A phenylalanine on a surface loop, a few residues from an arginine, marks this site on a nucleoside phosphorylase domain-containing protein from Rhodobacterales. The binder was a helical miniprotein of 63 residues.

Target: MIELPDIRDIELKICWVIALAPEANPIIDLFDLRLFSNELDFPVYVNQENGHALVISGIGKTKAAAATTYLKTLLNVKKYVGWINLGIAGFHLEPVGRLFQVIKVHDTGSKRSYFPGVRLSKIVQHQTLYTVSQPETAYLDSVLFDMEASGFCEIAPMFSCNELVFVLKIVSDTPESPIGSISKKTITQLIHQNIEKLQKIIHTIEKLVSDEKKRLKIPEEVFQYFDKYHFTKSNRNKFIQTYKKWKSAFPNRKLENTLATGNSASKLISSLESELVSAIKEWKL

Starting binder: MEKKKEKLREIFSKRKNRVYKSAKDSEELERFDLRFDNFETVIDLPETEDELKQFLRRFKKLI

Predicted complex (target, then binder):
Amino acid sequence: MIELPDIRDIELKICWVIALAPEANPIIDLFDLRLFSNELDFPVYVNQENGHALVISGIGKTKAAAATTYLKTLLNVKKYVGWINLGIAGFHLEPVGRLFQVIKVHDTGSKRSYFPGVRLSKIVQHQTLYTVSQPETAYLDSVLFDMEASGFCEIAPMFSCNELVFVLKIVSDTPESPIGSISKKTITQLIHQNIEKLQKIIHTIEKLVSDEKKRLKIPEEVFQYFDKYHFTKSNRNKFIQTYKKWKSAFPNRKLENTLATGNSASKLISSLESELVSAIKEWKL
Amino acid sequence: MEKKKEKLREIFSKRKNRVYKSAKDSEELERFDLRFDNFETVIDLPETEDELKQFLRRFKKLI
Repeated sequence: MIELPDIRDIELKICWVIALAPEANPIIDLFDLRLFSNELDFPVYVNQENGHALVISGIGKTKAAAATTYLKTLLNVKKYVGWINLGIAGFHLEPVGRLFQVIKVHDTGSKRSYFPGVRLSKIVQHQTLYTVSQPETAYLDSVLFDMEASGFCEIAPMFSCNELVFVLKIVSDTPESPIGSISKKTITQLIHQNIEKLQKIIHTIEKLVSDEKKRLKIPEEVFQYFDKYHFTKSNRNKFIQTYKKWKSAFPNRKLENTLATGNSASKLISSLESELVSAIKEWKL
Repeated sequence: MEKKKEKLREIFSKRKNRVYKSAKDSEELERFDLRFDNFETVIDLPETEDELKQFLRRFKKLI
């Protein structure tokens, strides 16, 4: 492919950040993702029909962070999109192949901790994970070990809300099943074995994405006023937020009846704020 | 550390009750419930003062 596709109309739901091609391939197959371009610094796969995008980052937290930023910028990813770091991890207990949602990530080098996502307690077991700079061989703590999650967790919340940033890990190695013996085919098979659980998790995350998109959508009633009056970026944001509070307090009122005498963005906002002051006082009483 | 977590649980419980009394639609309640339920199940995960500060940044709007 010589030219990049036009991304302005791509509706994304989920962005995947995955270190290795063997880890990524089952997801690429599941969602029929296609290579976005042959000329990119990180391999990027997209399917516009289902709204999934994926970047292969390489090993390590620095590359995971860089690839996350790269994917966000390349595809102009919106703030309501879900971000998933999927990969293998070491664990102190058998069996290999167990899937966990990571709810705490601790970077052993920086001493920083991250608390990604919302807990999906009905769907998947949870764990704490340590991100390490070298492959773990001692397994002295009752936690997962990886090499990427902390870099992903530091960056992805800049591009979406923390509740939509997820870390999913599948046990690949234990003291009884060391990392040095694991082939590319074994890694891919471990992901495949969990594909039905992953689909259930993904479906739940897509529902959360849809809800966040609705929450961030500019209401149609408000949108009409942006063509009629001059709004600065600050006033536009203030009008939207004020309207949402006002509509929540007065669900049966229409803007056109409340704003009939307004003649500027500031006056329109002040009119809604005046009515809100009355409603807030009633709640406090 | 334990005293701080107990005070935070009290603050969140009071905030939760206020939001339930004022909420106007089911989507607002559902999203808010998810964040409160999540807080209650994960507040014990921070083990240091720095971790608690990092944890609280994600819940700042709920406090």

At the start, the binder's L45, P46, F55 and R58 surrounded that phenylalanine, F115, while its second helix crossed the target's V118, R119 and E163. All structures and outcomes here were computed by comparing predicted interfaces, and none was measured. Each mutant was compared with the baseline, the best design up to that point.

## Mutant 1: N38→A

The binder's N38, in the second helix, lay against the target's V118 and hydrogen-bonded to the R119 backbone. Alanine was predicted to weaken binding and was dropped. The mutant could not be placed reliably, perhaps because a methyl group cannot supply that bond.

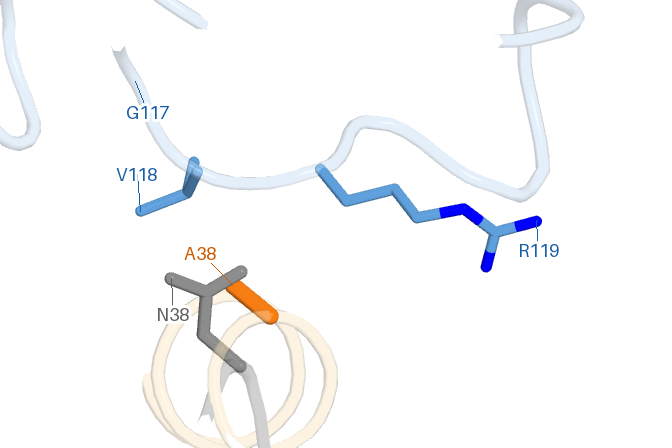
N38→A near G117, V118 and R119, with the old side chain gray, the new one orange and target residues blue. These views use one predicted model apiece and draw its polar contacts as dashes; the text counts only contacts that most of the models share.

## Mutant 2: R31→Y + L34→M + R58→Q

In the second helix, R31 paired with the target's E212 but sat near the positive R215, and L34 touched V118 and L208. In the third, R58 contacted F115 and N162 and bonded to the F115 and G117 backbone.

Predicted affinity increased, making this the baseline. The binder shifted: Y31 leaned on R215, M34 kept leucine's partners, and Q58 kept arginine's except G117. Relief of charge repulsion may have helped, but no swap can be credited alone.

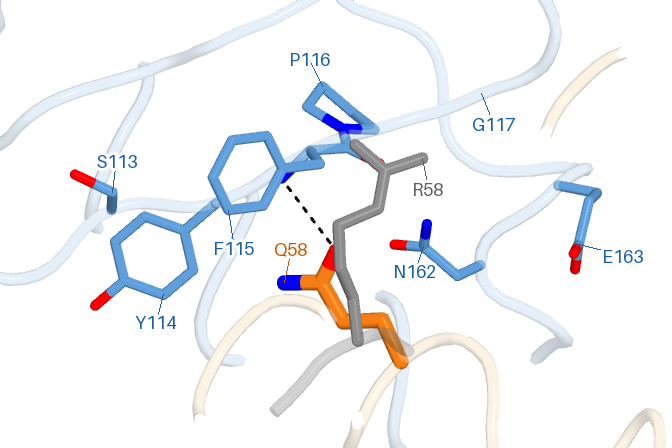
R58→Q beside target residues F115, G117 and N162.

## Mutant 3: N38→A

N38 now bonded to the backbone of both G117 and R119, still touching V118. Binding was again predicted to weaken, so asparagine stayed. No dependable placement emerged, suggesting that those bonds helped seat the helix.

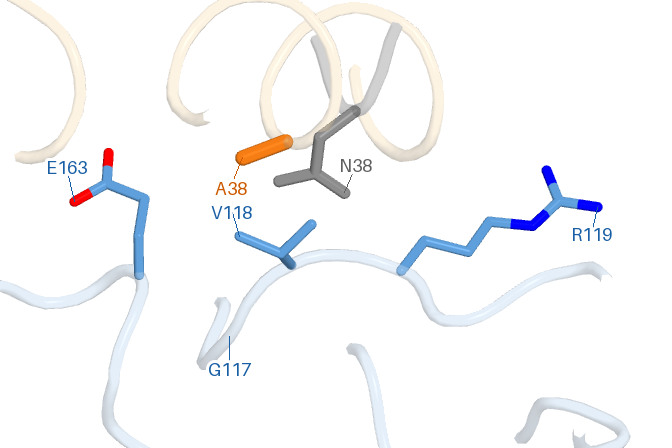
N38→A near target residues G117, V118, R119 and E163.

## Mutant 4: R15→Y + L45→Y

R15, in the first helix, had no lasting target contact. L45, in a loop, nestled against I103, K104 and F115, with a backbone bond to K104. The pair lowered predicted affinity and was discarded. Docking became uncertain; tyrosine may be too bulky for leucine's niche, though neither swap was tried separately.

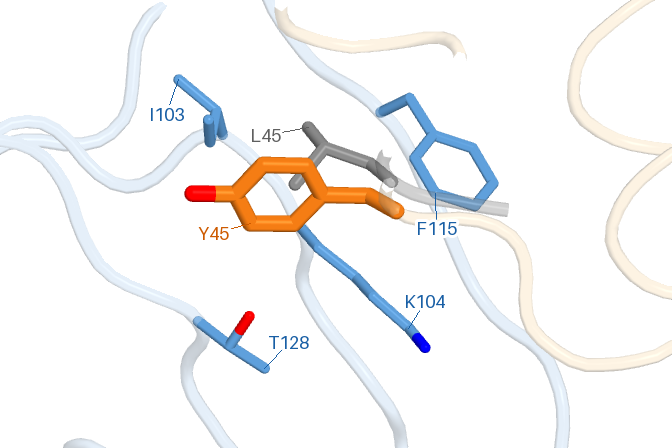
L45→Y among target residues I103, K104 and F115.

## Mutant 5: I11→A + R35→G

I11, in the first helix, made no consistent target contact, whereas R35, in the second, formed salt bridges with E163 and E212. Predicted affinity decreased, and the baseline stood. No trustworthy complex resulted. Glycine removes the charge and destabilizes helices, but shortening I11 could also have loosened the fold.

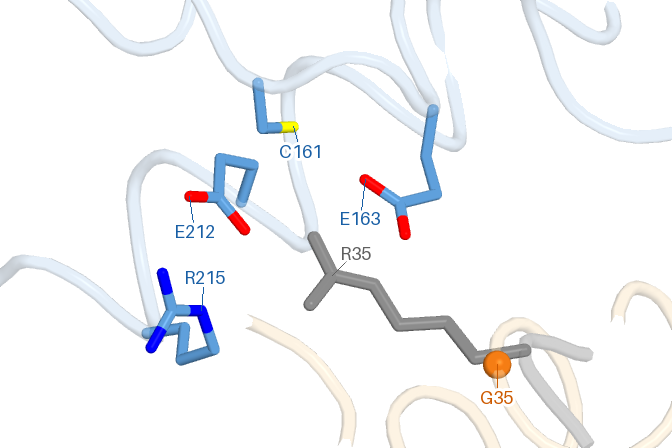
R35→G near target residues E163, E212 and R215.

## Mutant 6: V42→Q

V42, late in the second helix, had no regular partner on the target. Glutamine was predicted to strengthen binding and was carried forward. It only grazed I103 and G117 through R119, but the binder moved, bringing M34 against E163 and breaking the backbone bonds from N38 to R119 and Q58 to F115. These contacts do not clearly explain the gain.

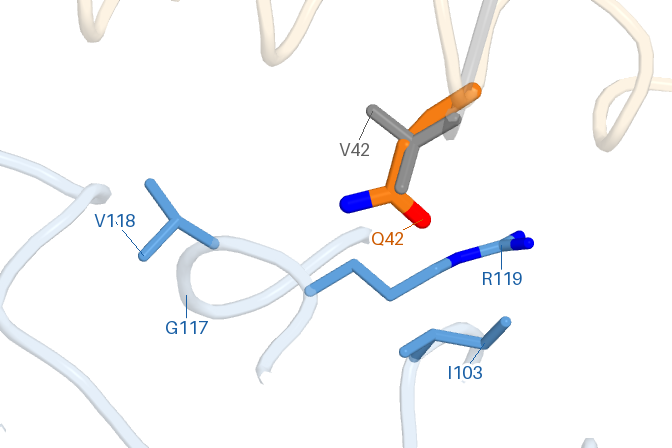
V42→Q beside target residues I103, G117, V118 and R119.

## Mutant 7: Y31→R + Q58→N + F59→L

Y31 rested on R215, Q58 hydrogen-bonded to N162, and neighboring F59 had no stable target contact. Together the swaps were predicted to weaken binding and were not kept. In a shifted complex, R31 reached L208 and paired with D211, while N58 touched N162 without the bond. The shorter amide may have fallen short, but the cause was not isolated.

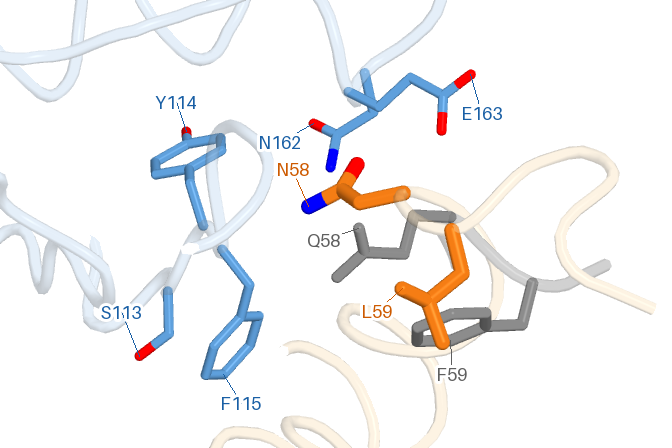
Q58→N + F59→L near target residues F115, N162 and E163.

## Mutant 8: R35→T

R35 lay along the target's E163 and formed a salt bridge with it. With threonine, predicted affinity fell, so arginine remained. T35 had no steady partner, and the repositioned binder lost Y31's contact with R215 and Q58's bond to N162. A long, positive side chain probably anchored this part of the helix.

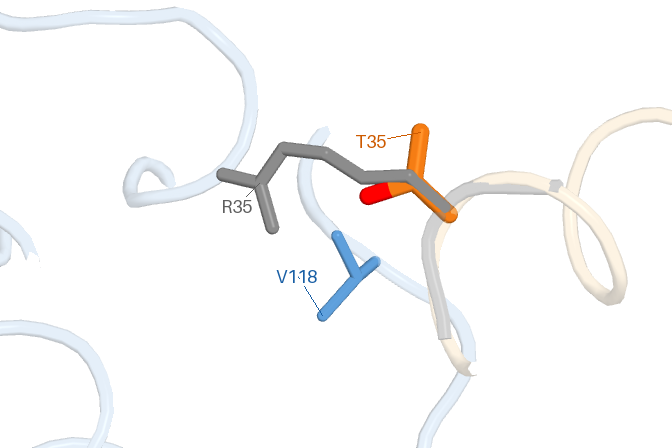
R35→T with target residue V118, the old binder laid onto the new pose.

## Mutant 9: Y31→N

The ring of Y31 lay against the target's R215. Asparagine left predicted affinity essentially unchanged, and the baseline kept tyrosine. N31 made no lasting contact, but the binder's D33 gained a salt bridge with R215, which may have compensated.

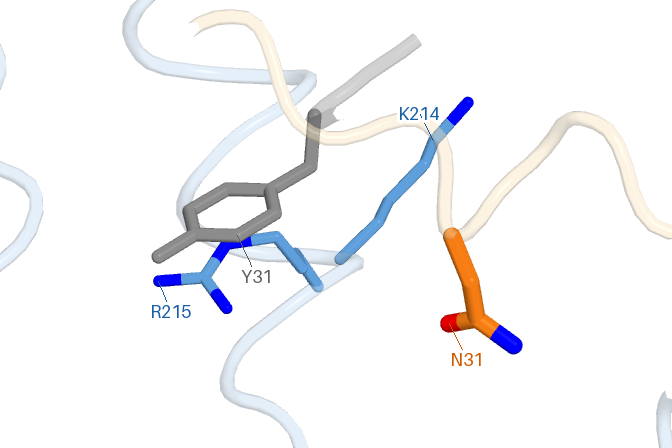
Y31→N near target residues K214 and R215, the old binder laid onto the new pose.

## Mutant 10: N38→A + T41→L

By now N38 merely rested against V118, and T41, one turn along, brushed R119. This combination was predicted to strengthen binding and became the baseline.

A38 made only faint contacts, while L41 met I103, V118 and R119. Q42 gained bonds to the I103 and F115 backbone. Leucine plausibly added nonpolar contact, and alanine may have cost less because N38 had already lost its backbone bonds. Neither swap was tested alone on this baseline.

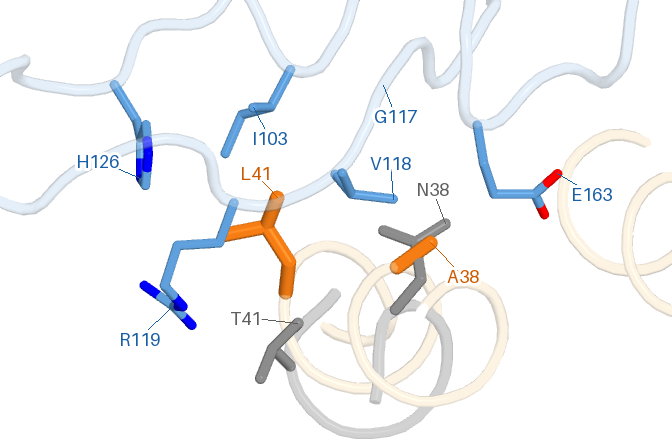
N38→A + T41→L beside target residues I103, V118 and R119.

## Mutant 11: D37→E

D37, in the second helix, only just reached the target's R119. Predicted affinity rose with glutamate, which was retained. E37 lay against V118 and R119 and formed a salt bridge with the latter, as did the binder's E30 and D33. The extra methylene probably brought the charge within range, outweighing L41's lost contacts with I103 and R119 and E47's lost bridge to K104.

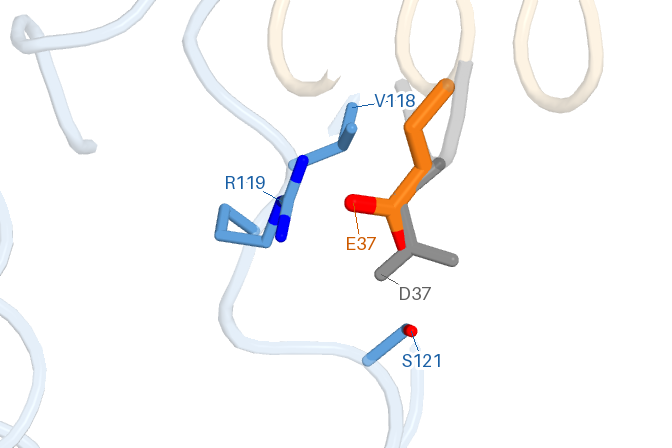
D37→E near target residues V118, R119 and S121.

## Mutant 12: Y31→R

Y31 still leaned on the target's R215. Arginine was predicted to weaken binding greatly and was rejected. R31 touched L208 instead, while the binder's E27 lost K214 and R215, and E30 lost its bridge to R119. Since neutral asparagine had been tolerated, positive charge near K214 and R215 was a likelier problem than the missing ring.

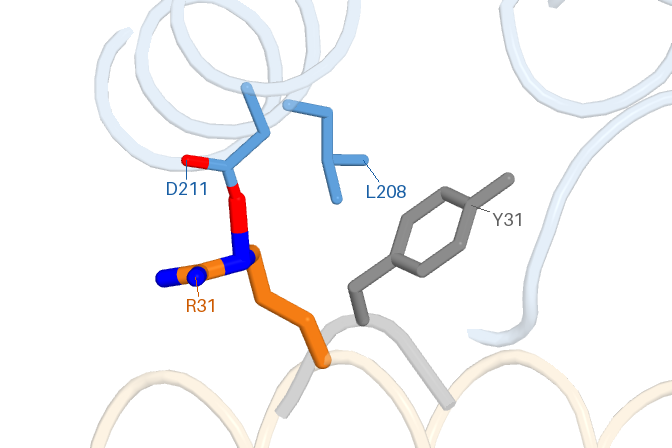
Y31→R near target residues L208 and D211, the old binder laid onto the new pose.

## Mutant 13: Q54→V

Q54, in the third helix, hydrogen-bonded to the target's S113 backbone. Valine decreased predicted affinity and was set aside. It touched F115, but the binder shifted and lost the same E27 and E30 contacts. The new nonpolar contact apparently could not replace the hydrogen bond.

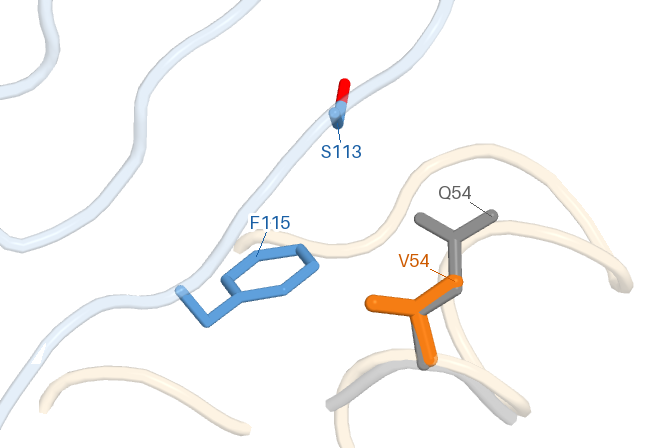
Q54→V near target residues S113 and F115, the old binder laid onto the new pose.

## Mutant 14: E47→R

The loop residue E47 lightly touched the target's K104. Reversing its charge caused a large drop in predicted affinity, leaving the baseline in place. The binder had no convincing placement, possibly because arginine repelled the lysine.

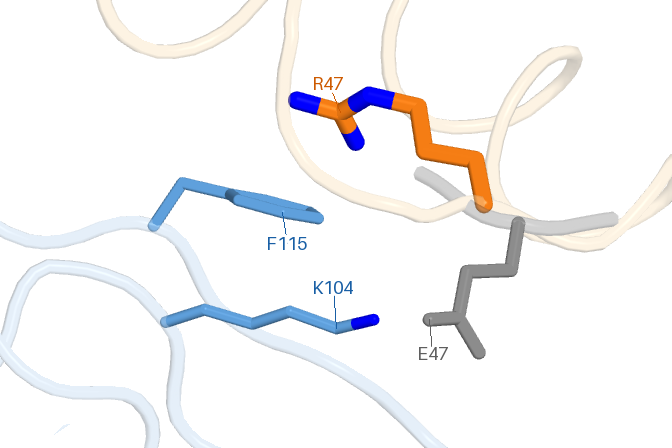
E47→R near target residues K104 and F115, the mutant laid onto the earlier design's pose.

## What the predictions favor

Mutant 11 was the best overall, with a confidently modelled interface and far stronger predicted binding than the start. It carried R31→Y + L34→M + D37→E + N38→A + T41→L + V42→Q + R58→Q.

Final binder: MEKKKEKLREIFSKRKNRVYKSAKDSEELEYFDMRFEAFELQIDLPETEDELKQFLRQFKKLI

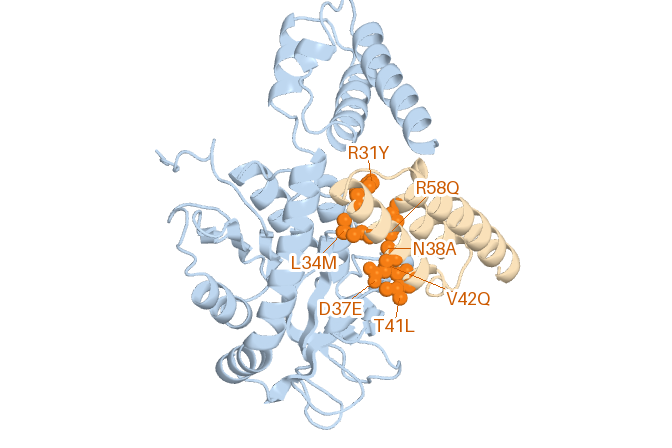
The final complex, with the target pale blue, the binder pale orange and side chains that differ from the start as orange spheres.

The predictions favor nonpolar cover for the target's F115 and V118, supplied by the binder's L45, P46, F55 and L41. Around this, they favor matched charges: E37, E30 and D33 toward the target's R119, R35 toward E163, and E47 and E51 near K104. Glutamines at binder positions 42, 54 and 58 suited the exposed target backbone and N162.

They disfavor arginine at binder positions 31 and 47, short side chains at 35, valine at 54 and, less certainly, tyrosine at 45. Alanine at 38 depended on context and was best avoided while asparagine there still bonded to the target's backbone.